# Side-chain replacements in a nanobody designed against PilT

Target, a PilT protein from Thermoplasmatales (possibly a single domain of it): MEDEIFYDTNVLYYAYDLSEPEKRKNCKSLVSKVFLGYAKGVISNQILVELHNALTRKLGVDPDTARVIVDSFIASENWRKVSYSYMTVKAALEISKAFRAPFLDSLIAETMKENGINQIITENEKDFIRIPGIKLKNPLR

Starting nanobody (VHH, 115 residues): QVQLVESGGALVQPGGSLRLSCAASGFTISGYVMRWYRQAPGKEREWVAGMVLMLNYTSYEDSVKGRFTISRDDARNTVYLQMNSLKPEDTAVYYCNVYLGGSYWGQGTQVTVSS

The two are predicted to dock like this:
Amino acid sequence: MEDEIFYDTNVLYYAYDLSEPEKRKNCKSLVSKVFLGYAKGVISNQILVELHNALTRKLGVDPDTARVIVDSFIASENWRKVSYSYMTVKAALEISKAFRAPFLDSLIAETMKENGINQIITENEKDFIRIPGIKLKNPLR
Amino acid sequence: QVQLVESGGALVQPGGSLRLSCAASGFTISGYVMRWYRQAPGKEREWVAGMVLMLNYTSYEDSVKGRFTISRDDARNTVYLQMNSLKPEDTAVYYCNVYLGGSYWGQGTQVTVSS
Repeated sequence: MEDEIFYDTNVLYYAYDLSEPEKRKNCKSLVSKVFLGYAKGVISNQILVELHNALTRKLGVDPDTARVIVDSFIASENWRKVSYSYMTVKAALEISKAFRAPFLDSLIAETMKENGINQIITENEKDFIRIPGIKLKNPLR
Repeated sequence: QVQLVESGGALVQPGGSLRLSCAASGFTISGYVMRWYRQAPGKEREWVAGMVLMLNYTSYEDSVKGRFTISRDDARNTVYLQMNSLKPEDTAVYYCNVYLGGSYWGQGTQVTVSS
């Protein structure tokens, strides 16, 4: 049985980043395989918000184009969407303090835990290495 | 209202070519995954080709790789299936598909490959 993998914002962002062709090549393939149903991918409400922010703020992507990109993930039958709640935030604050991990990464980790997901694909391995129970994959190595 | 309308199906001889069109209305194709399926008489509908339009990424069922090419024209809100080196086994009704909180299908276009 193929396990579900949580996708960090940077992996999604690089699929659309024309300025980083090597990173884009790898992440485009990974993201497209989920869209097409060849892989089981998970994202959260946090990831969707972060993606929109990264597209518009970092690259100045046209707001209509950024909306279409985010909507494509929301509309997809093959991307599993999960949500954190205010109690997830509370738990993430404790994890961030206990393991001295960045708060937003701790929120991702707690969202994953609540949904039975222990694997994440991300460029930022160091952000998650301090948080126990998470298996890391880096698509850029 | 989401609608998909296929066209271009015809009777052709083996080795021939056809281009199918899928004209979409009620949504803009560029943000979605568009797929082609086919259904031969007495068989289940099978996936043929797919495109993640925003990423310009295509994928094909093994038996059609190298012969079929999916493409798009955003100005016409249309997806195409170029079918080359057609074989009798390609005879089927061809359907266009999109998922937007539910599956939407066209009515299909008949392709018949016979000697």

The site was a mostly helical face of the target. It included hydrophobic and aromatic residues such as Tyr16, Val31, Phe35, Leu36 and Ile69, polar ones such as Ser32, Thr65 and Asp71, and loop residues at Tyr38 and from Ser76 to Asn78. In the starting model, the binder's CDR2 lay against Tyr16 and the helix bearing Phe35, CDR1 touched Phe35, Ala75 and Glu77, and CDR3 met Ser76 and Glu77.

Every structure and binding effect described here was computed, and none was measured. Residues are numbered sequentially along each chain, not by an antibody scheme. Each step made one replacement in the binder and was compared with the template, the best design up to that point.

## CDR2 against the Phe35 helix

Step 1 changed valine 52 to aspartate, and predicted affinity was far lower. The valine had rested against Ser32, Phe35 and Leu36 of the target, whereas the variant could not be placed reliably. A carboxylate pressed onto this largely nonpolar patch would probably lose its water without finding a compensating partner.

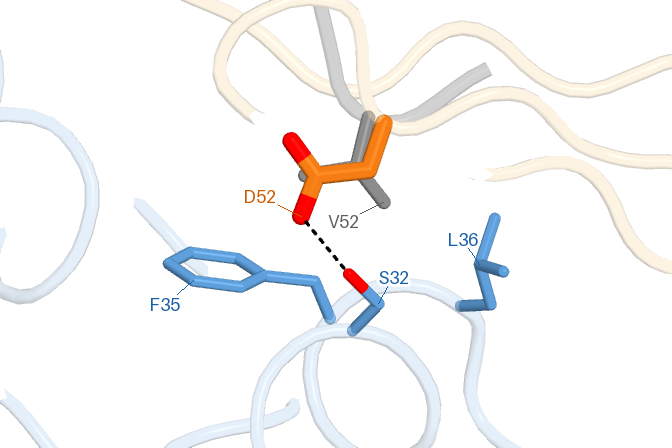
Valine 52 to aspartate near target Ser32, Phe35 and Leu36, with the old side chain in gray, the new one in orange and the target's residues in blue. The close-ups each come from a single predicted structure, whose polar contacts are dashed; the text counts only contacts that most of the models share.

In step 2, tyrosine 57 to aspartate was computed to be strongly unfavorable. The ring had covered Lys28, Ser29, Ser32 and Leu36 along the target helix. Aspartate reached only Ser32, to which it formed a hydrogen bond, and the binder's Tyr32 gained a hydrogen bond to target Asp71. These polar contacts apparently could not make up for the broad surface the ring had covered.

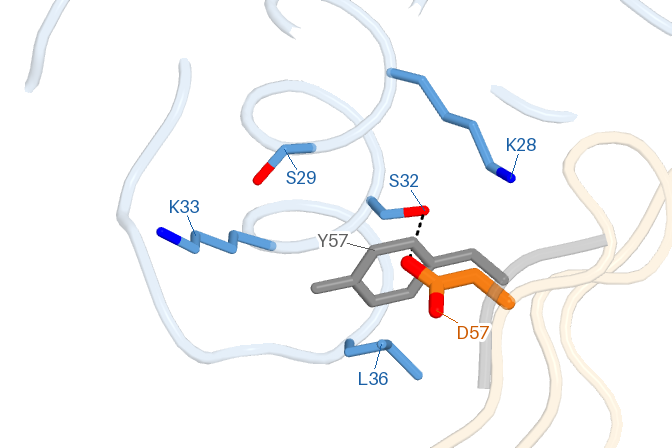
Tyrosine 57 to aspartate, with target Lys28, Ser29, Ser32, Lys33 and Leu36.

With leucine 55 to arginine, in step 3, the modelled interaction became much weaker. The leucine had nestled among the target's Ala15, Tyr16, Val31, Ser32 and Phe35, while its backbone formed a hydrogen bond to Lys28. No dependable binding geometry emerged with arginine, whose long, charged side chain was probably a poor match for this mostly hydrophobic pocket.

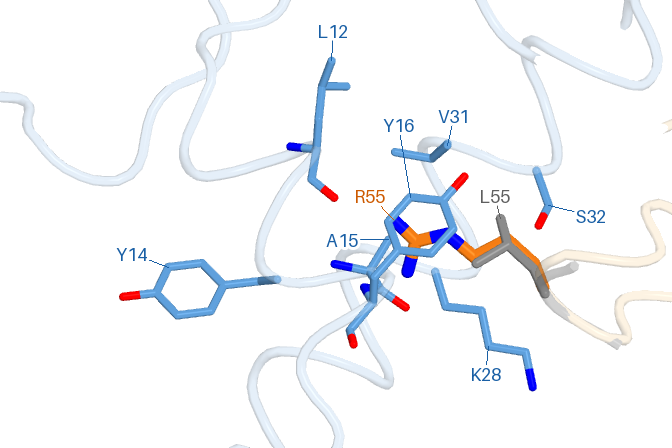
Leucine 55 to arginine, with the variant overlaid on the template's pose near target Ala15, Tyr16, Lys28, Val31 and Ser32.

## CDR1 and CDR2 around Phe35 and Tyr16

Step 4 took valine 33 to tyrosine in CDR1, and the result was inferior by the score. The tyrosine kept the valine's contact with target Phe35 and added Leu36. Elsewhere, binder Tyr32 gained a hydrogen bond to Asp71 and contact with Ser72, and binder Ser59 reached Leu36. However, binder Arg35 lost its hydrogen bond to the backbone of Phe35. The larger ring may have disturbed that bond, at a cost greater than the added contacts returned.

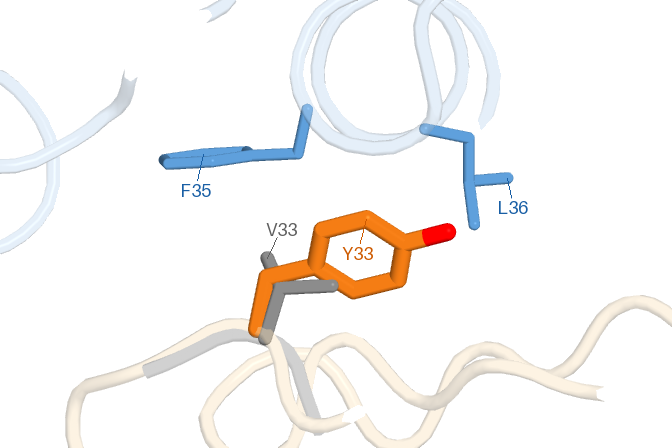
Valine 33 to tyrosine beside target Phe35 and Leu36.

The modelled interface deteriorated in step 5, leucine 53 to phenylalanine. Neither side chain made a lasting contact with the target, so the contacts did not explain the result. An indirect effect on the shape of CDR2 was one possibility.

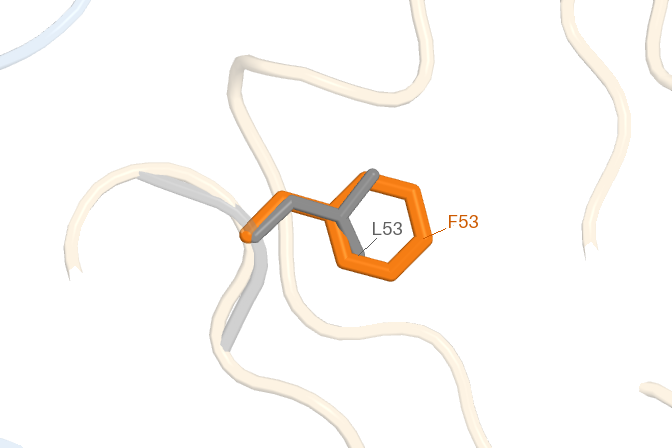
Leucine 53 to phenylalanine, with no target residue near enough to be drawn.

Methionine 54 to phenylalanine, in step 6, was far inferior by the score. Methionine had lain against the target's Tyr16, Val68 and Ile69. Phenylalanine kept Tyr16 and Ile69 but touched Thr65 instead of Val68. Since both residues are hydrophobic, shape was the likely cause: a flexible chain can follow a surface that a rigid ring cannot.

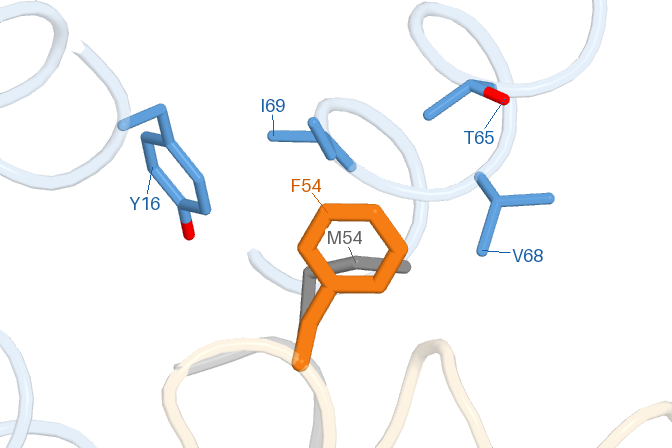
Methionine 54 to phenylalanine among target Tyr16, Thr65, Val68 and Ile69.

Step 7, leucine 55 to isoleucine, lowered predicted affinity. Isoleucine still touched Tyr16, Val31 and Phe35 of the target and leaned on Lys28, but the contacts with Ala15 and Ser32 disappeared, as did the backbone hydrogen bond to Lys28. The two residues are isomers, which suggested that branching next to the backbone suited the pocket less well.

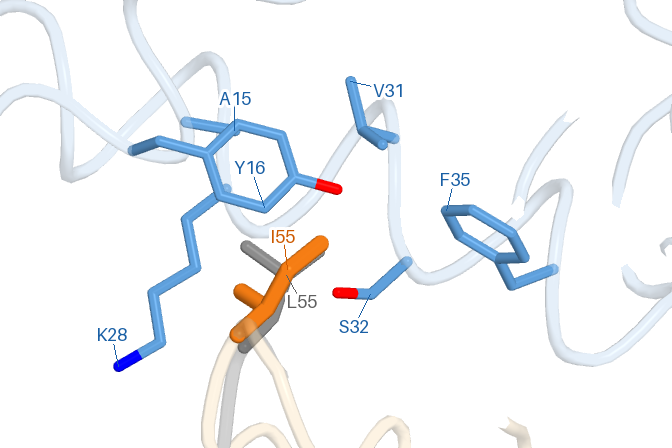
Leucine 55 to isoleucine, surrounded by target Ala15, Tyr16, Lys28, Val31, Ser32 and Phe35.

In step 8, leucine 55 to serine was computed to be highly unfavorable. The variant had no trustworthy pose to inspect. A short, polar side chain would presumably leave empty most of the space that leucine had filled between the target's Tyr16 and Val31.

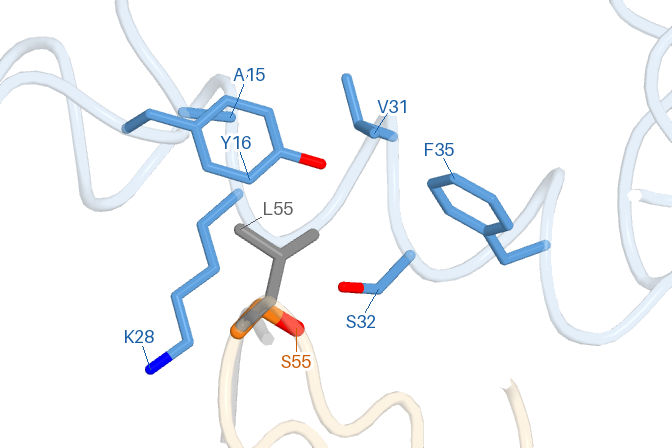
Leucine 55 to serine, with the variant superimposed on the template's pose near target Ala15, Tyr16, Val31 and Phe35.

Predicted affinity was essentially unchanged by valine 52 to tyrosine in step 9. The ring kept the valine's contacts with target Ser32 and Phe35, gave up Leu36, and formed hydrogen bonds to Tyr16 and Ser72. Binder Tyr32 left Ala75 for Val68 and Ser72 and bonded to Asp71, while binder Leu55 lost Val31. Gains and losses seemed to cancel, and the template kept its valine. Taken with step 1, this suggested that the position tolerated bulk better than negative charge.

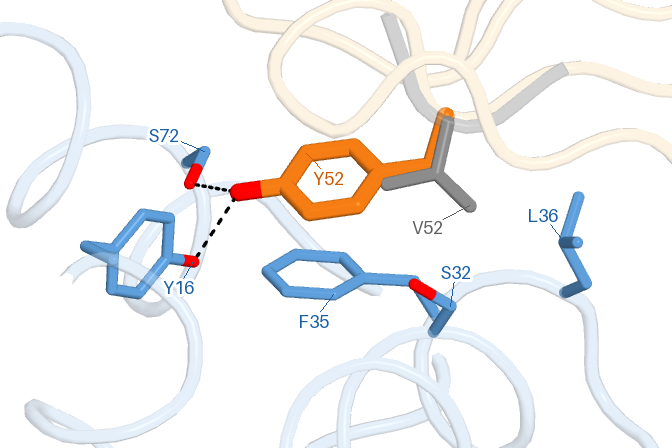
Valine 52 to tyrosine, with target Tyr16, Ser32, Phe35, Leu36 and Ser72.

Step 10 shortened leucine 55 to alanine, and the modelled interaction weakened. The binder adopted a different pose, in which alanine touched only Phe35 of the target. A methyl group was probably too small to hold the loop where leucine had held it. The starting design was still the template.

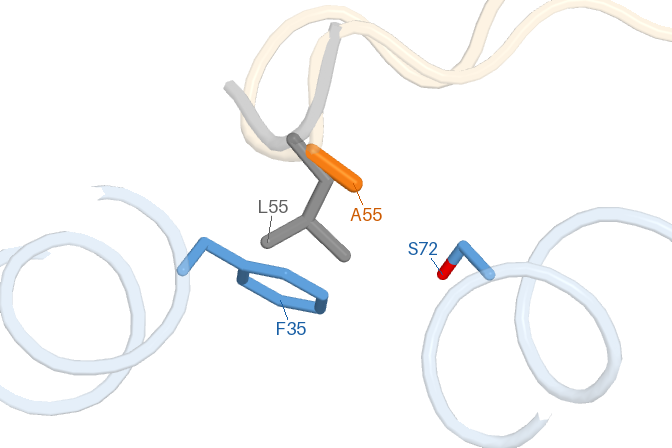
Leucine 55 to alanine, with the earlier binder laid onto the new pose near target Phe35 and Ser72.

## CDR3 near Ala75, and the Tyr16 pocket

In step 11, glycine 101 to tyrosine, the modelled interface improved. Glycine had only grazed the target's Ala75. Tyrosine lay against Asp71, Ile74 and Ala75 and formed a hydrogen bond to Asp71, so it appeared to supply both a nonpolar face and a hydroxyl where there had been no side chain. Binder Tyr32 also left Ala75 and bonded to Asp71, although that bond had appeared in steps 2, 4 and 9 without a net benefit. This variant became the template.

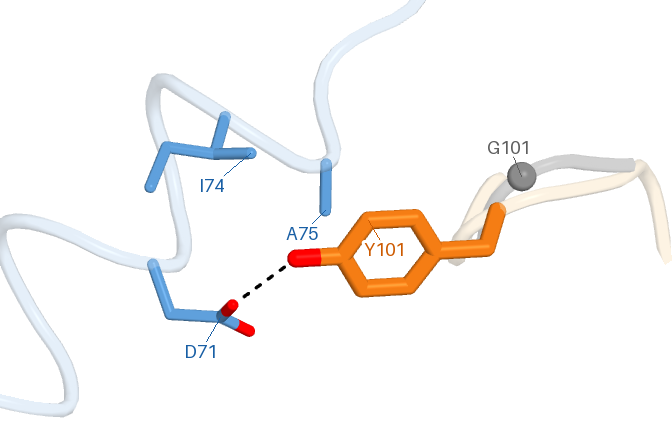
Glycine 101 to tyrosine next to target Asp71, Ile74 and Ala75.

Leucine 100 to isoleucine, in step 12, was about equal to the new template by the score. Both side chains only brushed target Ala75, which probably left little for a change in branching to affect. A new hydrogen bond between the backbones of binder Tyr101 and Ala75 brought no clear advantage, and leucine was retained.

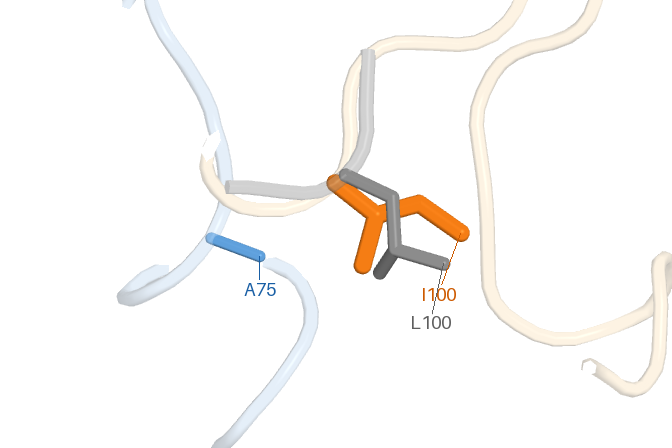
Leucine 100 to isoleucine near target Ala75.

Step 13 changed leucine 55 to glycine, and predicted affinity fell sharply. In this template, the leucine had contacted the target's Ala15, Tyr16 and Val31 and kept its backbone bond to Lys28. With glycine, the complex could not be modelled with confidence. Removing the side chain probably emptied the pocket and may also have loosened the loop.

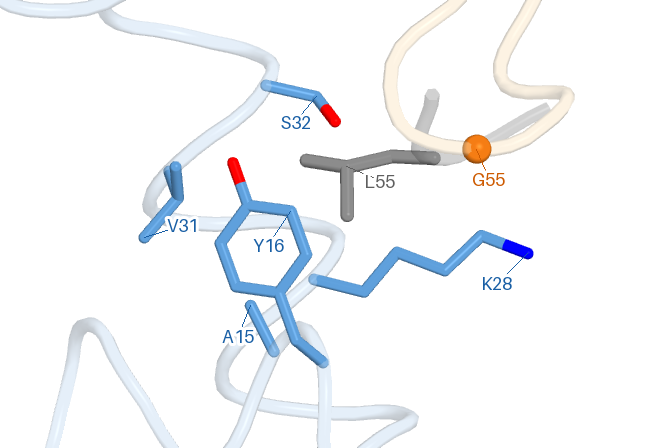
Leucine 55 to glycine, with the variant overlaid on the template's pose near target Ala15, Tyr16, Lys28, Val31 and Ser32.

The modelled interaction was much weaker after step 14, tyrosine 101 to lysine. Lysine made only glancing contact with target Ile74 and Ala75, and the hydrogen bonds to Asp71 from both position 101 and binder Tyr32 were lost. Although lysine could in principle pair with the aspartate, no salt bridge formed. The ring's packing and its well-placed hydroxyl seemed to matter more than opposite charge.

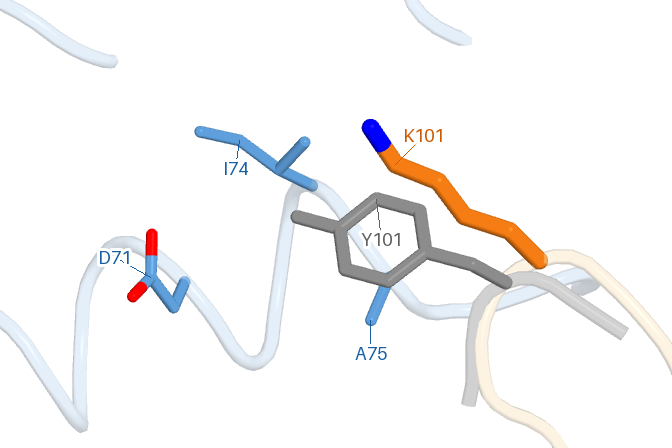
Tyrosine 101 to lysine beside target Asp71, Ile74 and Ala75.

## CDR1 near Thr65

Step 15, serine 30 to arginine, was computed to be favorable. Serine had made no persistent contact with the target, while arginine formed a hydrogen bond to Thr65. Its length probably let it bridge a gap at the rim of the interface, where a charge can remain partly in water. Target Asp64 lay nearby, but no salt bridge was seen. The replacement was carried forward.

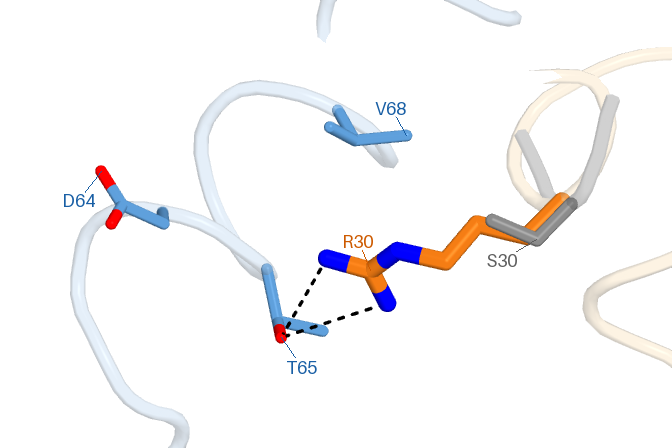
Serine 30 to arginine, with target Asp64, Thr65 and Val68.

## The interface as a whole

The best design combined glycine 101 to tyrosine with serine 30 to arginine. It was far superior to the start by the score, and its interface was predicted with confidence.

Final sequence: QVQLVESGGALVQPGGSLRLSCAASGFTIRGYVMRWYRQAPGKEREWVAGMVLMLNYTSYEDSVKGRFTISRDDARNTVYLQMNSLKPEDTAVYYCNVYLYGSYWGQGTQVTVSS

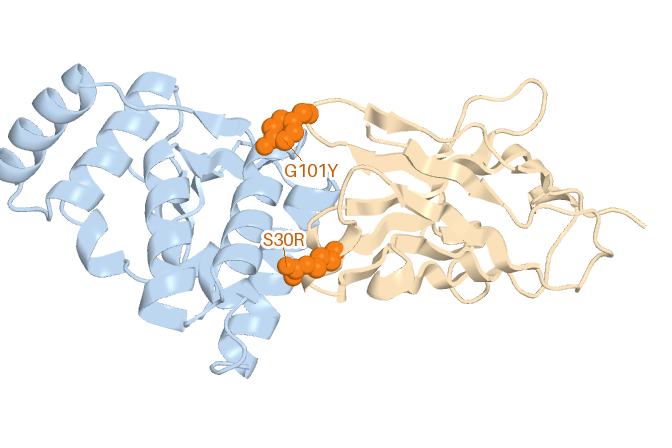
The final complex, with the target in pale blue, the binder in pale orange and the side chains that differ from the start as orange spheres.

The predictions favored a closely fitted, largely hydrophobic CDR2. At binder position 55, leucine suited the pocket at the target's Ala15, Tyr16 and Val31 better than any alternative tried. Position 54 favored flexible methionine against Tyr16, Val68 and Ile69, and position 57 favored tyrosine along the helix from Lys28 to Leu36. Position 52 accepted valine or tyrosine beside Phe35. At position 33, the smaller valine was preferred, with binder Arg35 bonded to the backbone of Phe35. Binder Ser59 and Tyr99 also contacted the target's loops, but neither was varied.

The predicted gains came from positions that had made little or no contact: a tyrosine at 101 that covered Ile74 and Ala75 and bonded to Asp71, and a long hydrogen-bond donor at 30 that reached Thr65. The predictions argued against aspartate at 52 or 57, lysine at 101, added aromatic bulk at 33, 53 or 54, and any charged, smaller or differently branched residue at 55.